Shaping a minibinder against a CarD-like domain

The target was a CarD-like/TRCF RNAP-interacting domain-containing protein from a Chloroflexota bacterium, possibly one domain of a longer chain.

Target sequence: MMQFKVGDYVVHFSYGPGQIVNLEKKQLFGGEARLYYEIMTPKNAVWVPVEPGAKSTLRSVTSKSDLSTYRQILKSKPTTLSKEHRVRHLELTDRLKNGSFQILCEVVRDLTAHGWSKPLSDVDAALLRRVYDNVCQEWSITANITIVEANKYIGALLSEAKQAHKDSS

The starting minibinder had 77 residues: MEPEFKFDPNSPEAREIRRLLRRLERDFGIKASIKEDEDGNLVLRYEDPDGTVVVFHGSPDPRDFYEFVRELARALR

Co-folded model of the target and the binder:
């Protein structure tokens, strides 16, 4: 029943990466007390119910041994996204709903590339910033490096991908 | 749900917070509570449809609260 323990690094599909800092029964919005994971993220505290039958909203952060795979994904040829705003957003939000770290990296790659020829819309830019921040935060945890170092590293990979795209066109 | 205020309920700050909460409920259908912590910071608390409770600890600036909840509501829909 309990999938995680205090100290575990996890990702909430809606609220991003964090660390479980407590497991306790609380009464947060009236009604009966419930058992919660308390998760600290950079921006807020998140309490996730530990209830049977609840769909999992958490996953573990990716493993260090998989980072070479994600490095290659970030550098790989981007998938062309729909030019129609509504279609593109439906596709991206559907993929991100229970998104693995692989999917997050693919979205960062593809949205970054979508902006190479002309600036992203405000909605696309906001989505990219959120997913990019989540990728960097999870990478920093997994690789045990600072968020500044992760930002520099991921940015360099995306710059290499842009240069490779320029060279093949 | 009506927010609880520790301020003068007719202060400009209290009015702005109530206006923001009404906009969030109107625009996203999310009910939330707001209160002041020991340091005077406003604490927005809400529960999503999955039962996850989120507490935003941040600036007392109501625009930060509005932006945070707006982005979360978009992610949920």
């Amino acid at each position: 029943m309990m999938q995680f323990k205090v100290g575990d690094y996890v990702v909430h599909f809606s609220y991003g990466p964090g660390q479980i800092v407590n497991l306790e029964k609380k009464q947060l919005f009236g009604g009966e007390a419930r058992l919660y994971y308390e998760i600290m993220t950079p921006k807020n505290a998140v309490w996730v119910p530990v209830e049977p039958g609840a769909k999992s909203t958490l996953r573990s952060v990716t493993s260090k041994s998989d980072l070479s795979t994600y490095r290659q994904i970030l550098k790989s040829k981007p998938t062309t996204l729909s030019k129609e705003h509504r279609v593109r957003h439906l596709e991206l939000t559907d993929r991100l709903k229970n998104g693995s770290f692989q999917i997050l990296c693919e979205v960062v790659r593809d949205l970054t590339a979508h902006g190479w020829s002309k600036p992203l819309s405000d909605v696309d830019a906001a989505l990219l910033r959120r997913v990019y921040d989540n990728v960097c935060q999870e990478w920093s945890i997994t690789a045990n490096i600072t968020i500044v170092e992760a930002n520099k590293y991921i940015g360099a990979l995306l710059s290499e991908a842009k240069q490779a795209h320029k060279d093949s066109s | 749900m009506e927010p609880e205020f520790k301020f003068d309920p007719n202060s400009p700050e209290a009015r702005e917070i109530r206006r923001l909460l009404r906009r969030l409920e109107r625009d996203f259908g999310i009910k939330a509570s707001i209160k002041e912590d020991e340091d005077g910071n406003l604490v927005l608390r809400y529960e999503d449809p999955d039962g996850t409770v989120v507490v935003f600890h941040g600036s007392p600036d109501p625009r930060d609260f509005y932006e945070f909840v707006r982005e979360l509501a978009r992610a949920l829909r």

The site centred on the target strand running from Asn44 to Pro49, flanked by His12, Tyr15 and a loop bearing Leu28 and Phe29. The binder's third strand paired with it through backbone hydrogen bonds. All structures and binding effects here were computed and would need experiments to confirm them. Each candidate introduced one or more swaps into the best binder so far, called the parent sequence.

The first candidate was E47A/D50L/V69I. Binder Glu47 had packed on the target's Phe29 and formed a salt bridge with its Arg34, Asp50 had touched the target's Thr57, and Val69 had no steady contact. With these swaps, predicted affinity fell. No reliable bound arrangement emerged. Losing the charge pair may have hurt, but the three effects could not be separated.

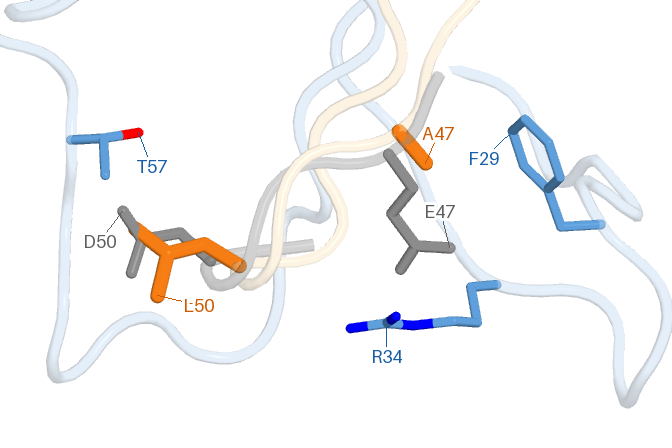
D50L and E47A near target Phe29, Arg34 and Thr57, with old side chains gray, new ones orange and target residues blue. Each close-up shows one of several predicted models, with close polar atoms joined by dashes; the text goes by what most predictions agree on, which may be fewer bonds.

V53L changed a third-strand valine that packed on the target's Leu28 and Phe29 and shared a backbone hydrogen bond with its Trp47. The sequence containing V53L was predicted to bind more loosely, and its placement was uncertain. Valine branches close to the backbone and favors strands, so the longer leucine may have suited the pairing less well.

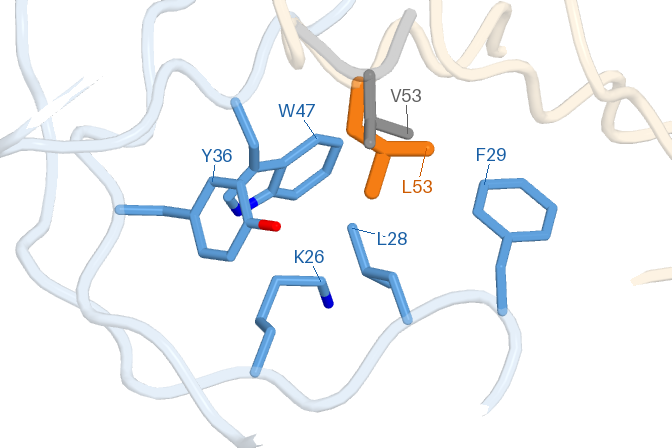
V53L beside target Leu28, Phe29, Tyr36 and Trp47.

D50Y replaced the loop aspartate resting on the target's Thr57. In the model, binding probably persisted unchanged, and the parent sequence was kept. Tyrosine also touched Thr57, while binder Leu72 lost contact with the target's Tyr15. This loop position apparently did not need its charge.

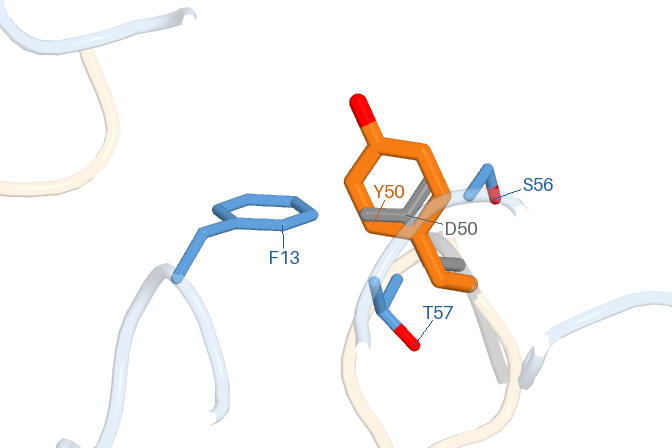
D50Y near target Phe13, Ser56 and Thr57.

Next came E47D/T52N/V55M. Besides the salt-bridging Glu47, it altered binder Thr52, which hydrogen-bonded to the target's His12 and packed on Tyr15, and binder Val55, which paired with the target's Ala45 backbone and packed on Trp47. Carrying these swaps, the binder formed a weaker predicted interaction than the parent sequence. It had no dependable pose. A shorter acid and the loss of two strand-favoring residues were all plausible causes.

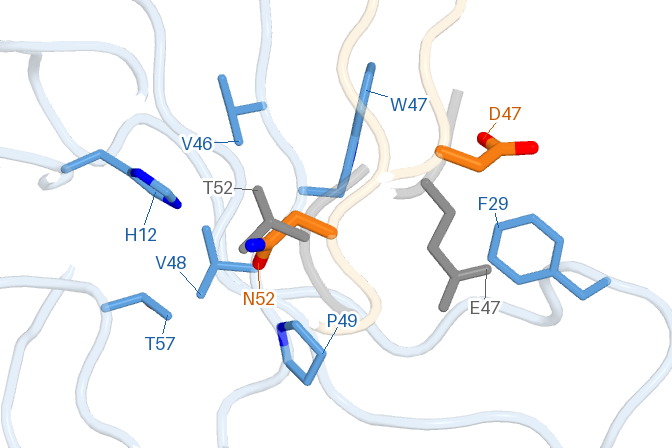
T52N and E47D with target His12, Phe29, Val46 and Trp47.

V53A/E67L shortened the valine lying against the target's Leu28 and Phe29 and replaced a helix glutamate with no steady target contact. With this pair, predicted binding weakened. The complex could not be modelled confidently. Alanine would offer less greasy surface to the target loop, though E67L may have contributed too.

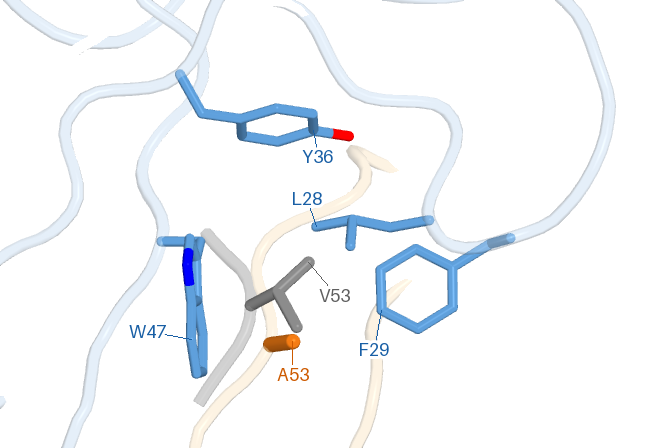
V53A beside target Leu28, Phe29, Tyr36 and Trp47.

V55Q changed the valine that paired with the target's Ala45 and leaned on its Trp47. For this variant, binding was expected to be stronger, and it became the parent sequence. Glutamine kept both contacts, and binder Val53 now packed on Trp47 as well. A slender side chain could plausibly lie along the tryptophan ring while leaving its polar tip in water.

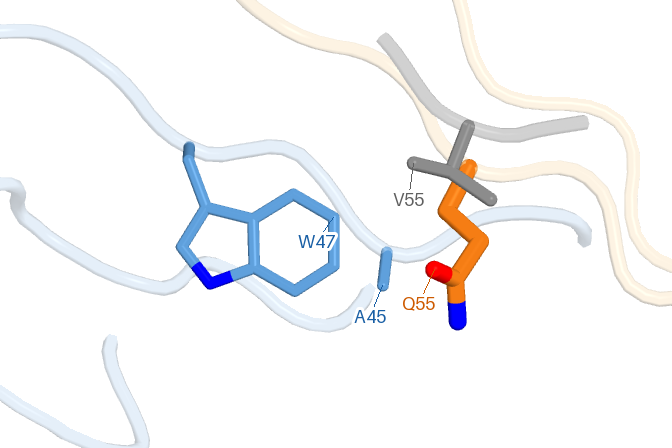
V55Q with target Ala45 and Trp47.

R74E reversed a charge on the binder's second helix, where arginine had no steady target contact. Predicted affinity stayed where it was, and the swap was not kept. Glutamate made no lasting contact either, as expected away from the interface.

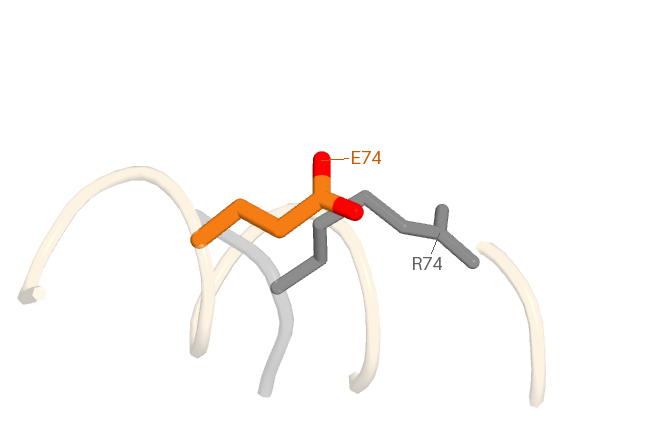
R74E, with no target residue close enough to draw.

Q55Y put an aromatic ring in place of the glutamine against the target's Ala45 and Trp47. This sequence was predicted to bind far more loosely. No trustworthy pose remained. Although aromatic rings often stack well, tyrosine was perhaps too broad and rigid to fit beside Trp47 with the strands paired.

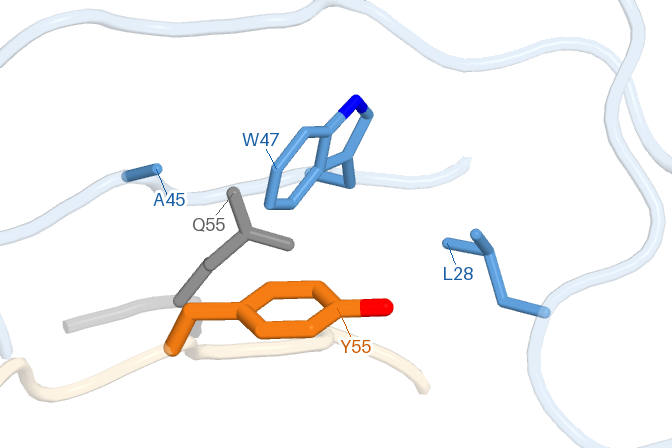
Q55Y near target Leu28, Ala45 and Trp47.

T52L/V53Y enlarged two neighbors: the threonine touching the target's His12 and Tyr15, and the valine touching its Leu28, Phe29 and Trp47. Modelled binding probably deteriorated sharply. The binder's position was unresolved. Extra bulk on both faces of the strand may have obstructed pairing, though neither swap could be blamed individually.

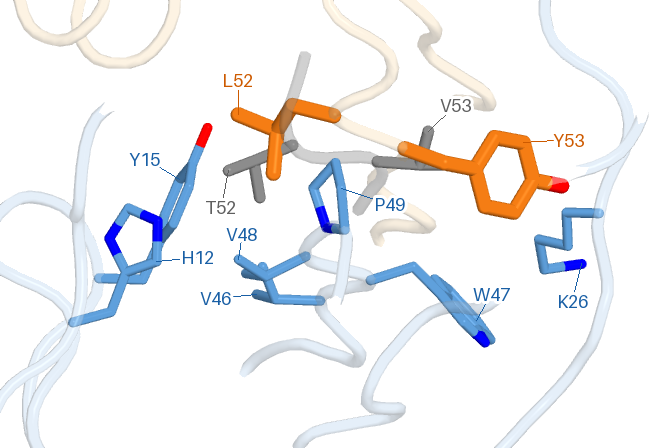
V53Y and T52L among target His12, Tyr15, Val46 and Trp47.

D50Y was then tried in the Gln55 background, where Asp50 still touched the target's Thr57. The predicted interaction roughly matched that of the parent sequence, which stayed in place. Tyrosine reached the target's Phe13 as well as Thr57, but this peripheral packing seemed to be worth little.

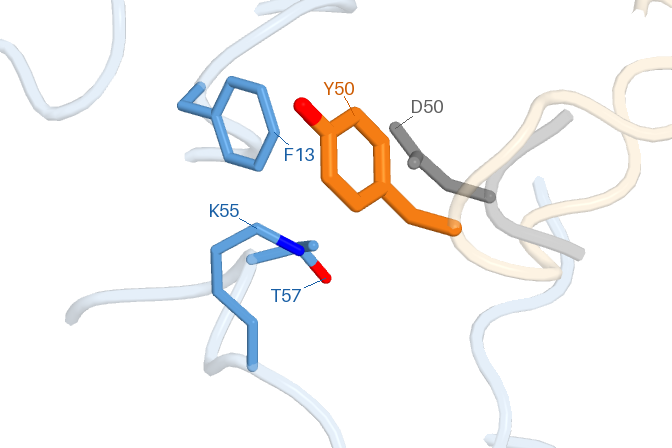
D50Y near target Phe13, Lys55 and Thr57.

F56V shrank a third-strand phenylalanine that only grazed the target's Lys43 and Asn44. Predicted binding held steady, and the swap was set aside. Valine just brushed Asn44, and binder Tyr46 lost a contact it had by then made with the target's Tyr15. The ring had apparently contributed little.

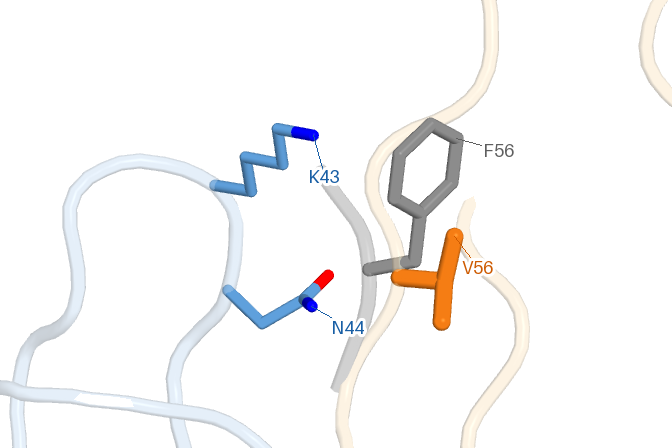
F56V near target Lys43 and Asn44.

T52V exchanged a hydroxyl for a methyl group in the threonine that hydrogen-bonded to the target's His12 and packed on Tyr15. Binding was expected to be on par with that of the parent sequence, which was retained. Valine lost the hydrogen bond but packed on the target's Tyr15 and Val48, while binder Tyr46 and Asp50 lost their contacts. The shared branched shape seemed to matter more than the hydroxyl.

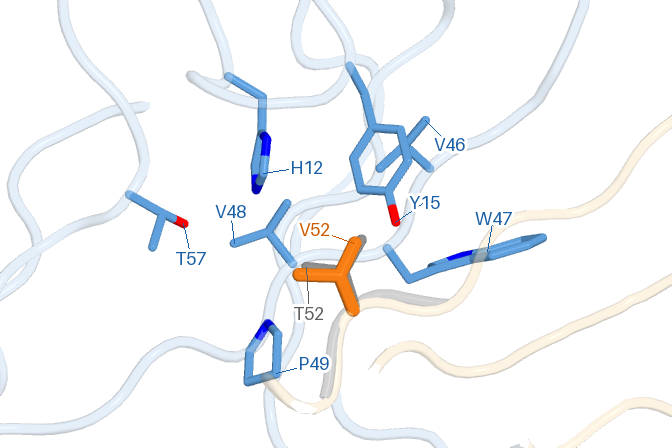
T52V among target His12, Tyr15, Val46 and Val48.

V53L returned in the Gln55 background, where the valine packed on the target's Leu28, Phe29 and Trp47. Predicted affinity fell. Leucine kept the backbone bond and its packing on Leu28 and Trp47, and reached the target's Lys26 and Tyr36, but left Phe29. Binder Lys31 and Arg45 also left Phe29, and Glu47 lost its salt bridge. Binder His57 gained contacts with the target's Met40 and Lys43, yet these apparently could not repay the loosened hold around Phe29.

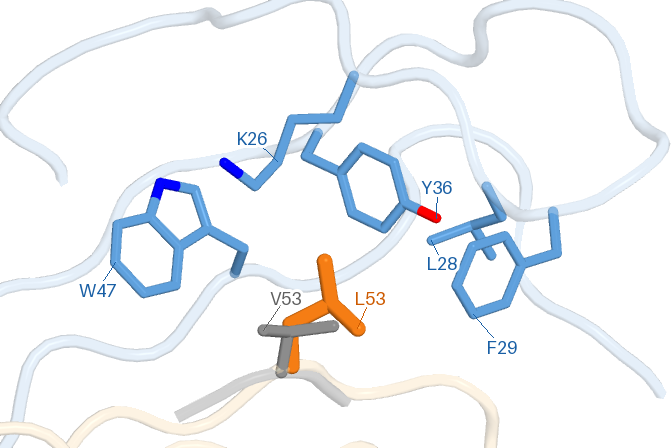
V53L beside target Lys26, Leu28, Phe29, Tyr36 and Trp47.

A32I/T52F/Q55M changed an alanine that skimmed the target's Phe29, the threonine at its His12 and Tyr15, and the glutamine at its Ala45 and Trp47. This sequence was predicted to bind much more loosely. It yielded no credible docking arrangement. Crowding by phenylalanine was one possibility, but any of the three could have been responsible.

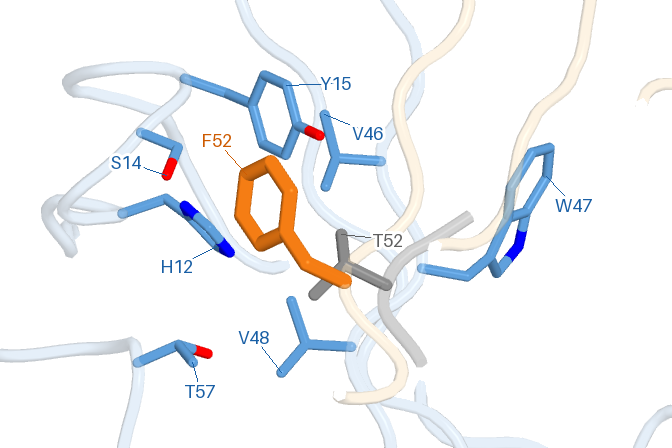
T52F, laid onto the parent sequence's pose, near target His12, Tyr15, Val46 and Val48.

R45H/D50G/Q55M altered binder residues that packed on the target's Phe29, Thr57 and Trp47, respectively. Modelled binding probably deteriorated. Histidine touched Phe29 and Trp47, methionine kept the glutamine's contacts, and glycine made no steady contact. Binder Val53 gained the target's Tyr36, while binder Tyr46 and Val54 lost the target's Tyr15 and Asn44, respectively. These mixed shifts did not single out a cause.

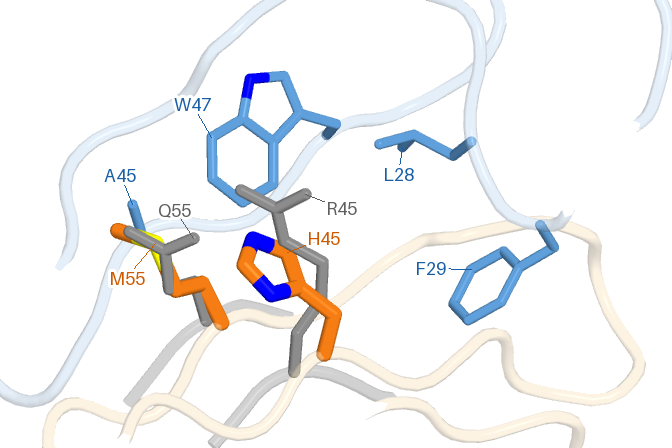
Q55M and R45H near target Leu28, Phe29, Ala45 and Trp47.

E47A alone trimmed the glutamate that packed on the target's Phe29 and paired with its Arg34. Carrying E47A, the binder formed a weaker predicted interaction than the parent sequence. Alanine still touched Phe29, and binder Tyr46 gained a hydrogen bond to the target's Tyr15, but the salt bridge was gone. That suggested a real contribution from the long acidic side chain.

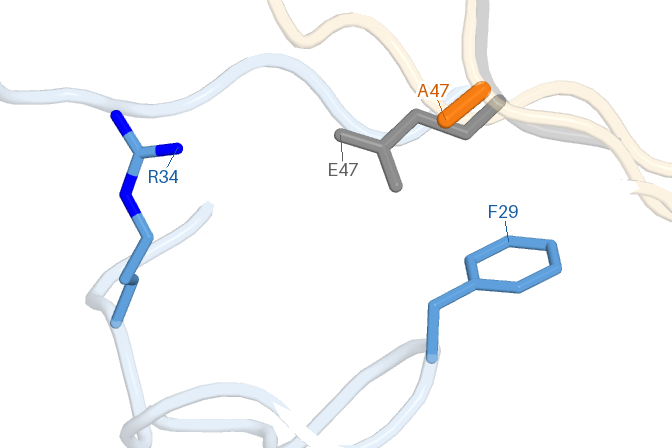
E47A with target Phe29 and Arg34.

T52V/F56Q/E67D changed the threonine at the target's His12 and Tyr15, the phenylalanine grazing its Lys43 and Asn44, and a helix glutamate without steady contacts. Predicted binding improved, and this became the parent sequence. Val52 packed on Tyr15, Gln56 remained marginal, and Asp67 stayed off the target. Binder Tyr46 and Asp50 lost contacts, but binder His57 now packed on the target's Met40 and hydrogen-bonded to the backbone of Thr41 and Lys43. Extended strand pairing may explain the gain. Since T52V alone had been neutral, the other swaps or the combination probably mattered.

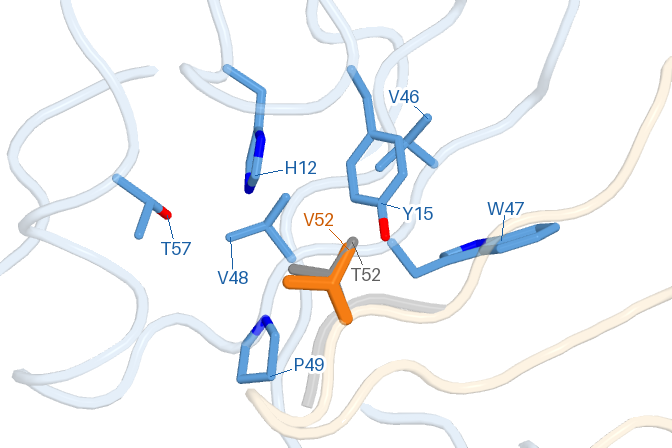
T52V among target His12, Tyr15, Val46 and Val48.

S33L/D50Y replaced a first-strand serine that scarcely reached the target's Phe29 and the loop aspartate, now without a steady contact. Binding was expected to be stronger than the parent sequence's, and both swaps were kept. Leu33 packed on Phe29, Tyr50 only brushed the target's Pro49, and binder Phe68 gained contact with the target's Asn44. As D50Y had twice been neutral, covering Phe29 with leucine was the likelier cause, though it was never tested alone.

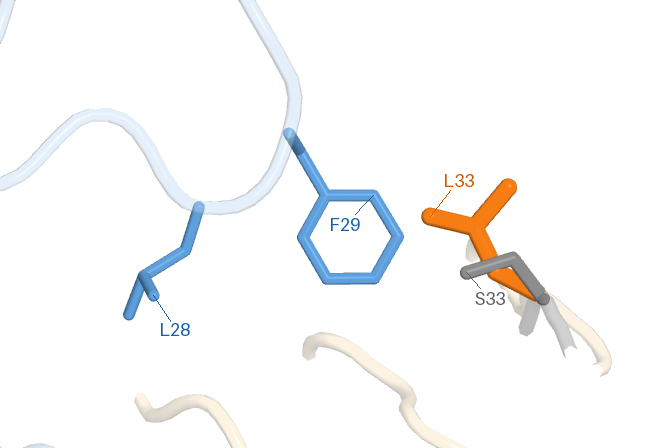
S33L beside target Leu28 and Phe29.

That candidate was the best overall, carrying S33L/D50Y/T52V/V55Q/F56Q/E67D. It had a confidently modelled interface and far better predicted binding than the start.

Final sequence: MEPEFKFDPNSPEAREIRRLLRRLERDFGIKALIKEDEDGNLVLRYEDPYGVVVQQHGSPDPRDFYDFVRELARALR

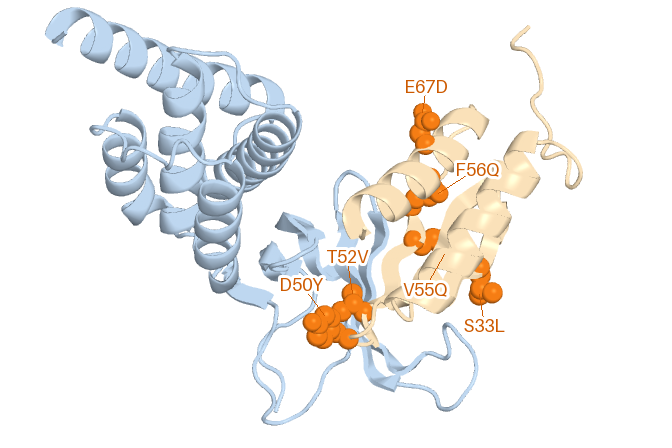
The final complex, with the target pale blue, the binder pale orange and side chains that differ from the start as orange spheres.

The predictions favored a binder strand paired with the target's Ala45 and Trp47, extended by binder His57 toward the target's Thr41 and Lys43. Along that strand, they favored threonine or valine at 52, valine at 53 and glutamine at 55. Binder Val52, Val54 and Asp48 engaged the target's Tyr15, while binder Lys31, Leu33, Arg45, Glu47 and Val53 surrounded its Phe29. Glutamate was preferable to alanine at binder position 47, although its salt bridge was absent from the final model. Binder positions 50, 56 and 74 tolerated the single swaps tried. The main things to avoid were leucine at 53, tyrosine at 55 and, on the less certain evidence of combined swaps, bulky residues at 52 or other departures from valine at 53.